# Recognizing a helical surface on a Patescibacteria four-helix bundle protein

A helical surface that mixes leucines and valines with many charged side chains poses a double problem: a partner must cover the nonpolar groups without stranding the charges beside them. The site considered here, on a four-helix bundle protein from the Patescibacteria group, was of this kind and was rich in glutamate. The starting partner was a 90-residue minibinder that approached it with two helices.

Target sequence, possibly one domain of the protein: MQELVALVYKLCKSLPEDEKYGLISQMKRAAVSVLSNFVEGYLKSSKKEKLLYLERSATSLLELEAQVEVCLVLGYLNESDSQIFSQKKSEVGYLLHRYKSKII

Starting binder: EKKKKKKKHKFKFKKKKFKHKHKHKHGHGHHGHGDDDDDELLILQMKQYMMQKFIAMLRALRIMKKNGGDKKIVVAIVMALMAARNAVLA

Folding the sequences together gives this model.
């Protein structure tokens, strides 16, 4: 989880400063939300609340993926960045899926 | 014949999963608050579905750009897609 946040902050350094309040802000927020929702769900005692927070985390991961795709379309990120992000997103997505399966 | 549409109220019964799981097989009515959380989960799943479609469209646009598509048209479509996403998520 933490590696995803670090990667997103690194990728944001490639974005133009005028995106500071647009894509950069949204991407950083989405990345942090993946982690914070996961942690919040882990701390809940109810299976229902755990599932809710895990779904929130998964939704944030998809938001982040969409924002990265926007960056790729606009040319802010290159194919190497895309591959690095895809790898980390897959790792996090798999972790979320496995954890959700253990709760159900 | 329009009566069939009234079955929309049956969406509460669409939560058929809840009734068969959760050891609550006794059908006991402890679900006083559970419906609210189920609704939020459904909304989140719908958002995830829409985001996946949004991502697929962005990938298609990236391919068009790589194949020499008009850059101004690609950017305009991206802006329209971002606006549509924001309207849905508002």
């Amino acid at each position: 989880m933490q590696e995803l946040v670090a990667l997103v902050y690194k990728l944001c350094k490639s974005l133009p400063e005028d995106e500071k309040y647009g894509l950069i802000s949204q991407m950083k927020r989405a990345a942090v939300s993946v982690l914070s929702n996961f942690v919040e769900g882990y701390l809940k005692s109810s299976k229902k609340e755990k599932l809710l927070y895990l779904e929130r985390s998964a939704t944030s991961l998809l938001e982040l993926e969409a924002q990265v795709e926007v960056c790729l379309v606009l040319g802010y990120l290159n194919e190497s960045d895309s591959q690095i992000f895809s790898q980390k997103k897959s790792e996090v997505g798999y972790l979320l899926h496995r954890y959700k399966s253990k709760i159900i | 014949e329009k009566k069939k549409k009234k079955k929309k109220h049956k969406f509460k019964f669409k939560k058929k999963k809840f009734k068969h799981k959760h050891k609550h097989k006794h059908g006991h009515g402890h679900h006083g608050h559970g419906d609210d959380d189920d609704d939020e989960l459904l909304i989140l799943q719908m958002k995830q579905y829409m985001m996946q479609k949004f991502i697929a469209m962005l990938r298609a646009l990236r391919i068009m750009k790589k194949n020499g598509g008009d850059k101004k048209i690609v950017v305009a479509i991206v802006m329209a897609l971002m606006a549509a996403r924001n309207a849905v998520l508002a």

All structures and binding outcomes described here were computed rather than measured. At each step, substitutions were made in the best design so far and judged against it.

## Step 1: M82→L

M82→L probably left the binder holding the target about as tightly as before. On the binder's second helix, leucine met target V70 just as methionine had, suggesting that either nonpolar side chain could serve. Methionine stayed.

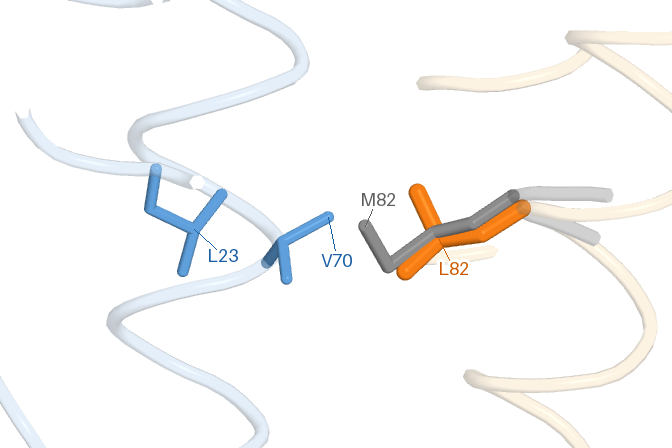
M82→L beside target L23 and V70, with the old side chain gray, the new one orange and target residues blue. Each close-up shows one of several predicted models, with close polar atoms joined by dashes; some don't hold up in repeat predictions, and the text doesn't count them.

## Step 2: D37→V + L44→A + V75→D + R85→K

Following D37→V + L44→A + V75→D + R85→K, predicted binding was enhanced, and all four were carried forward. On the binder's first helix, V37 kept aspartate's contact with target K48 and added target L52. Alanine at 44 gave up target R56 but stayed against E55 and made a backbone hydrogen bond with T59.

On the second helix, D75 still touched target L74, while K85 lost arginine's hydrogen bond to target Q26. Binder Q45, I55 and R62 gained contacts, so the smaller residue at 44 may have let the helix settle closer, though its share could not be separated.

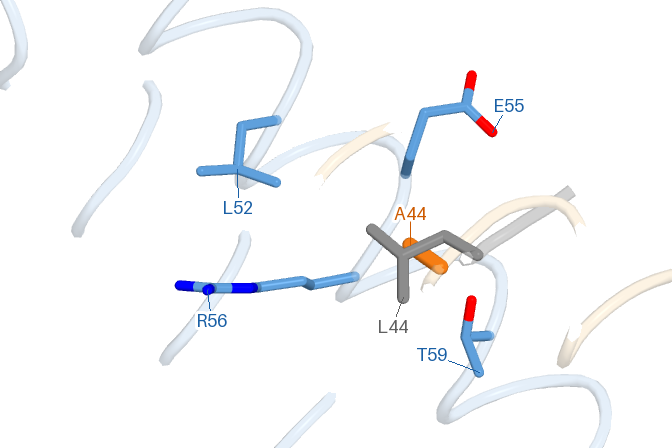
L44→A with target L52, E55, R56 and T59.

## Step 3: E40→Q + Q52→F

Engineered into the best design so far, E40→Q + Q52→F roughly preserved predicted binding and was not kept. Glutamine at 40 replaced a salt bridge to target R56 with a hydrogen bond. Phenylalanine at 52 lost glutamine's contact with target L62 and found no stable alternative. Neither original interaction appeared essential.

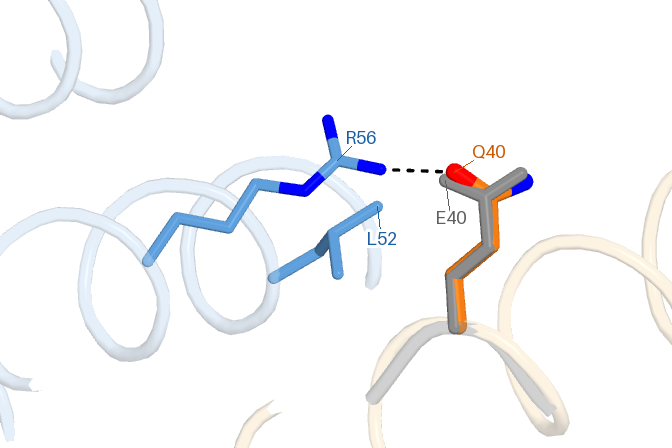
E40→Q with target L52 and R56.

## Step 4: E40→M

E40→M probably left binding about as tight, and glutamate was retained. Methionine still lay against target L52 but could not pair with R56, and binder Q45 lost touch with target E55. The salt bridge seemed to be worth little, perhaps because water competed for both charges.

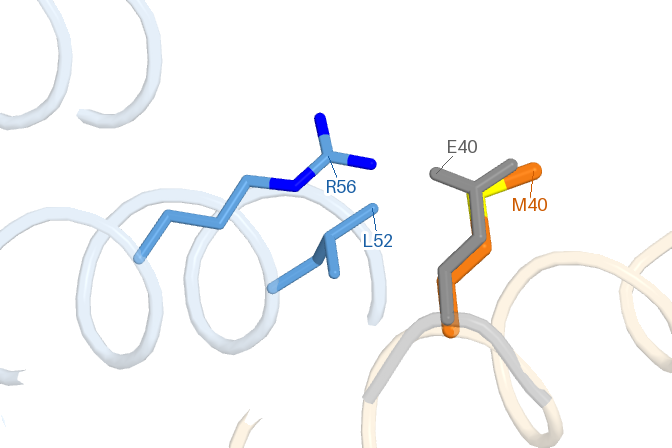
E40→M with target L52 and R56.

## Step 5: E40→I + K47→M + L58→I + R62→Y

Following E40→I + K47→M + L58→I + R62→Y, predicted binding was reduced, and the set was dropped. Binder I40 lost the bridge to target R56, M47 stayed against target T59, and I58 no longer reached target A66. Tyrosine at 62 hydrogen-bonded to target E79, but arginine's salt bridges to both E69 and E79 were gone. Losing that positive charge was a plausible cause, although it was not isolated.

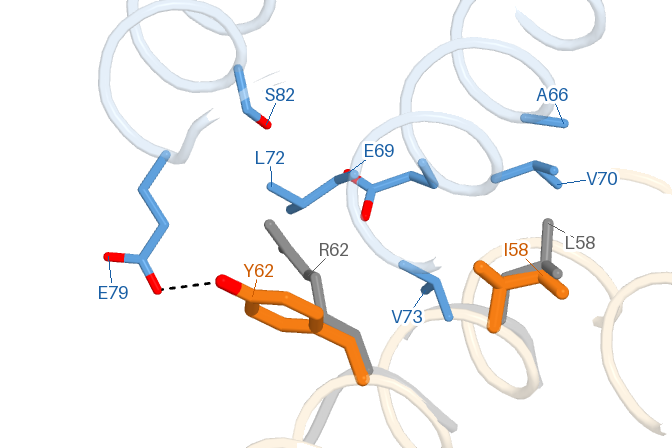
R62→Y and L58→I with target A66, E69, V70, L72, V73 and E79.

## Step 6: R62→N + M79→P

Introduced into the best design so far, R62→N + M79→P greatly loosened predicted binding and was discarded. No reliable arrangement of the complex emerged. Asparagine lacked the length and charge with which binder R62 had engaged target E69 and E79. Proline, replacing a methionine that touched target Y21, may also have distorted the second helix.

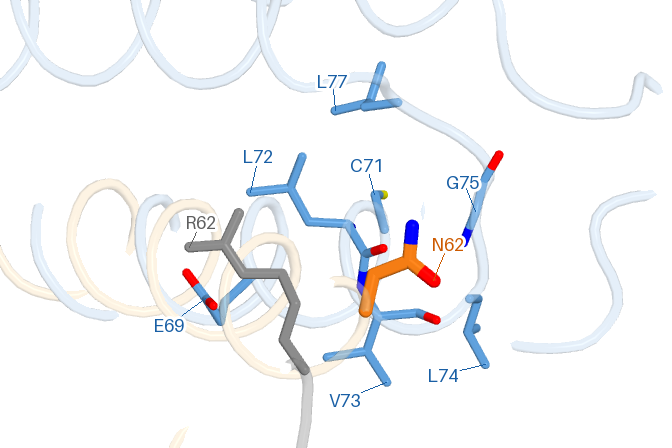
R62→N overlaid on the earlier design's pose, near target E69, L72 and V73.

## Step 7: E40→I + Q48→E + M51→V + K66→G

E40→I + Q48→E + M51→V + K66→G probably left the binder holding far less tightly. Its placement became uncertain, and the set was rejected. Binder Q48 had hydrogen-bonded to target T59 and to E55, including its backbone. Glutamate could not donate such bonds and would have faced a like charge. Valine also shortened the side chain that had covered target L62 and E63, while glycine at 66 could have weakened the helix.

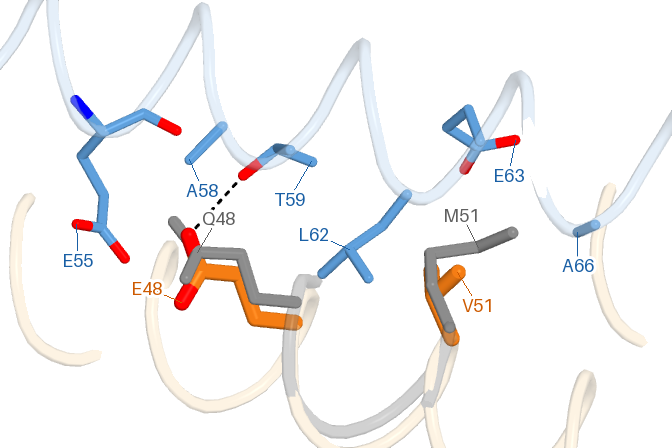
Q48→E and M51→V with target E55, T59, L62 and E63.

## Step 8: L41→R + I55→V + L58→Q + M79→F

After L41→R + I55→V + L58→Q + M79→F, predicted binding fell sharply, with no dependable model of the complex, and none was kept. Binder L41 had covered target L51 and L52, I55 had covered L62 and A66, and L58 had covered A66 and V70. Making these side chains charged, smaller or polar together may have disrupted the helix's nonpolar face. The effect of phenylalanine near target Y21 remained unknown.

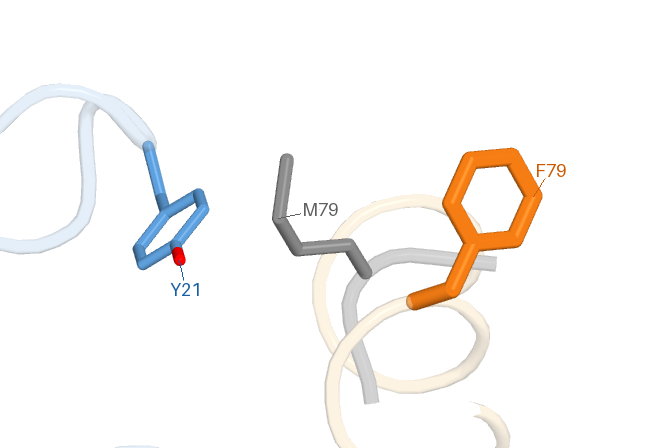
M79→F overlaid on the earlier design's pose, beside target Y21.

## Step 9: M79→R + L89→M

Engineered into the best design so far, M79→R + L89→M tightened predicted binding, and both were adopted. Arginine traded methionine's contact with target Y21 for a salt bridge to E19 and a hydrogen bond to Y76, partners suited to its long, positively charged side chain. Binder M89 reached target E63, where leucine had made no lasting contact, and binder M82 gained target L23. Either substitution could have supplied the benefit.

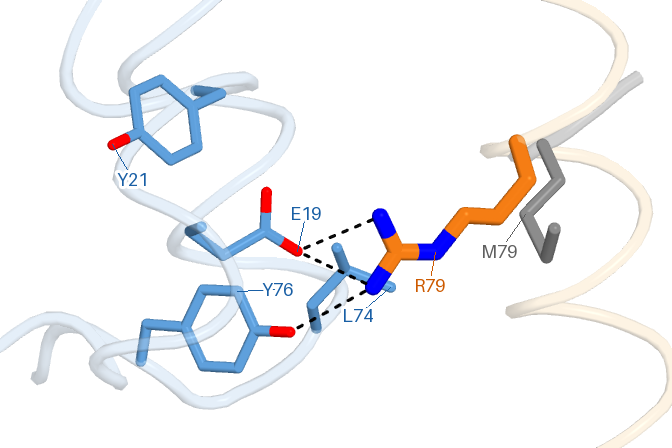
M79→R with target E19, Y21, L74 and Y76.

## Step 10: R59→Q + R79→F

R59→Q + R79→F probably left binding far weaker; the binder could not be placed reliably, and both arginines stayed. Binder R59 had formed salt bridges with target E65 and E69, and R79 with target E19. Removing both charges presumably cost much of the attraction to this acidic surface.

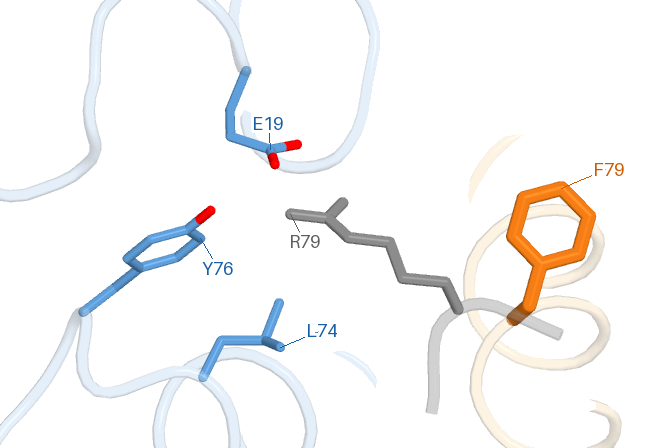
R79→F overlaid on the earlier design's pose, near target E19, L74 and Y76.

## Step 11: E40→D + F54→Y + L58→V + M82→K

Following E40→D + F54→Y + L58→V + M82→K, predicted binding was greatly reduced, no convincing complex formed, and the set was abandoned. Lysine put a charge where binder M82 had met target L23 and V70, a likely penalty. Nearby, tyrosine added a hydroxyl and valine removed bulk at binder positions that had touched target A66. Shortening the acid at 40 seemed a lesser suspect, given that position's earlier tolerance.

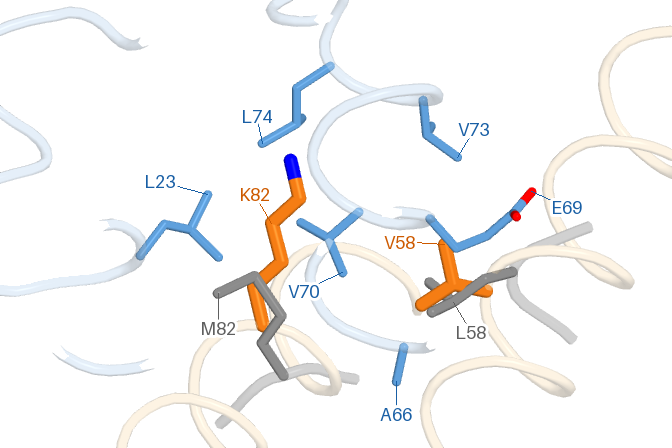
L58→V and M82→K overlaid on the earlier design's pose, near target L23, A66, E69 and V70.

## Step 12: F54→L + L58→A

Built into the best design so far, F54→L + L58→A left predicted binding about the same and was not retained. Both binder positions lost target A66, A58 also lost V70, and binder R62 lost its bridge to target E69. Meanwhile, binder K85 gained a salt bridge to target E63 and M82 reached target Q67, perhaps in compensation. Lost bulk at 58 was therefore an unlikely sole explanation for the earlier declines.

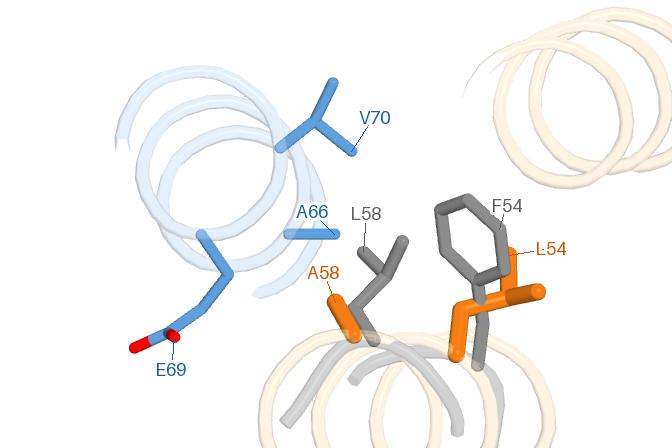
L58→A and F54→L with target A66, E69 and V70.

## Step 13: Q45→L + M82→L

Q45→L + M82→L probably made the binder hold more tightly, and the pair was carried forward. Binder L45 touched target E55, as glutamine had, while L82 kept target L23 but lost V70. The contacts did not explain the gain. The neutral result of step 1 pointed toward position 45, but came from a different background.

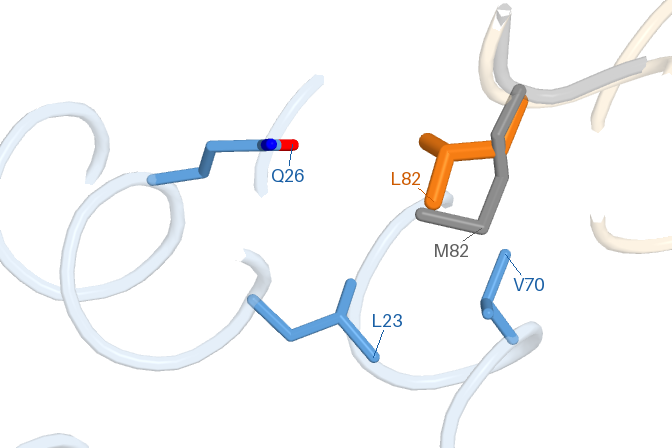
M82→L with target L23, Q26 and V70.

## Step 14: R59→L + R62→Q

Following R59→L + R62→Q, predicted binding dropped steeply, leaving no trustworthy placement, and the pair was rejected. Neither replacement could reproduce the arginines' salt bridges to target E65 and E69. Lost charge complementarity was the likely reason, in keeping with every earlier variant at these positions.

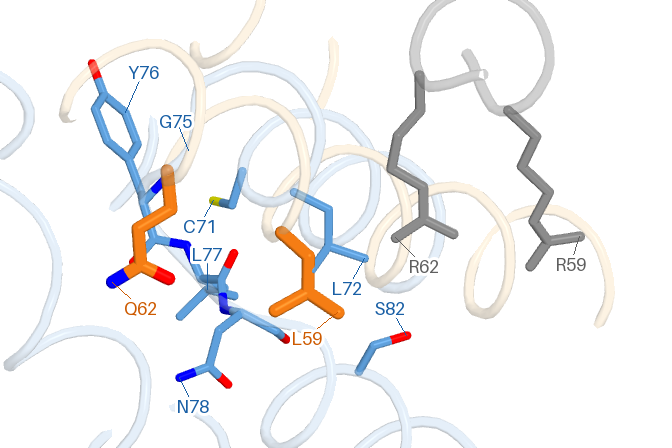
R62→Q and R59→L overlaid on the earlier design's pose, near target L72, G75 and Y76.

## Step 15: V78→A

Engineered into the best design so far, V78→A tightened predicted binding and was kept. Alanine retained target V73 but gave up V70. Elsewhere, binder Q48, K85 and M89 gained contacts with target A58, E63 and T59, respectively, while binder F54 lost A66 and R62 lost V73. The smaller side chain, which also favors helices, may have let the binder seat itself better.

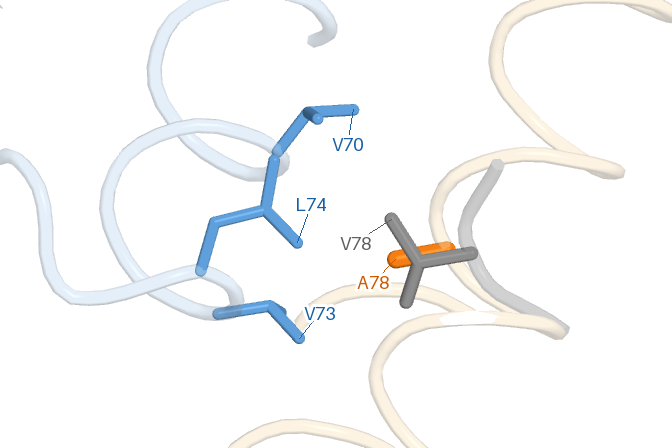
V78→A with target V70, V73 and L74.

## Step 16: D38→S + L41→K + Q48→L + L61→Y

D38→S + L41→K + Q48→L + L61→Y probably left binding much weaker, and the set was discarded. Binder S38 lost the salt bridge to target K48, K41 lost target L51 and only grazed L52 and E55, and Y61 lost target V73. Leucine at 48 still touched target A58, T59 and L62, but glutamine's hydrogen bonds to E55 and T59 vanished. The blame could not be apportioned.

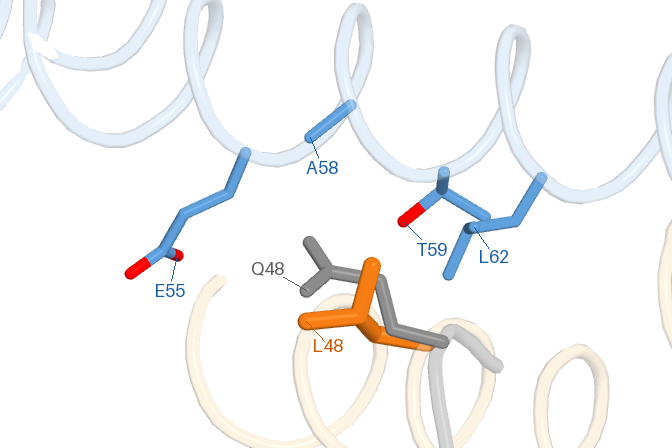
Q48→L with target E55, A58, T59 and L62.

## The resulting design

The best design overall came from step 15 and carried D37→V + L44→A + Q45→L + V75→D + V78→A + M79→R + M82→L + R85→K + L89→M. It was predicted to bind far better than the start, with a confidently modelled interface.

Final binder: EKKKKKKKHKFKFKKKKFKHKHKHKHGHGHHGHGDDVDDELLIALMKQYMMQKFIAMLRALRIMKKNGGDKKIVDAIARALLAAKNAVMA

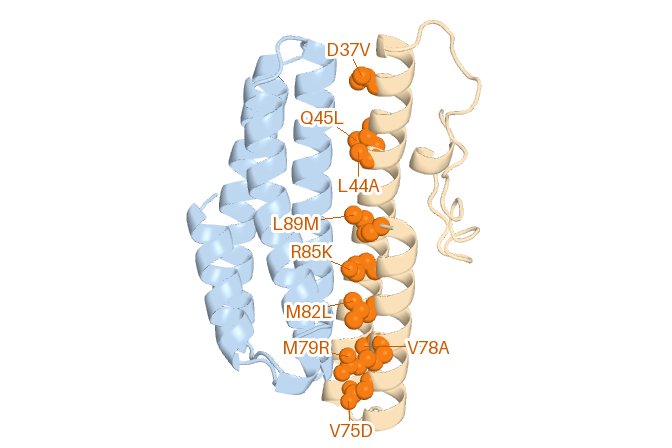
The final complex, with the target pale blue, the binder pale orange and side chains that differ from the start shown as orange spheres.

## What the target asked of a binder

The predictions favored arginine at binder positions 59 and 62, facing target E65, E69 and E79, and at 79, facing target E19 and Y76. They favored glutamine at 48 for hydrogen bonding to target E55 and T59, and nonpolar side chains at 41, 51, 55 and 82 over target L51, L52, L62 and L23. Most of these preferences were inferred from combined substitutions.

Alanine at binder position 78 was the only gain traced to a single substitution. Alanine at 44, valine at 37, leucine at 45 and methionine at 89 belonged to favorable sets, while positions 40, 52, 54 and 58 tolerated some change. The predictions argued against neutralizing the arginines, placing charge at 41 or 82, removing the hydrogen-bond donor at 48, or putting proline within a binding helix.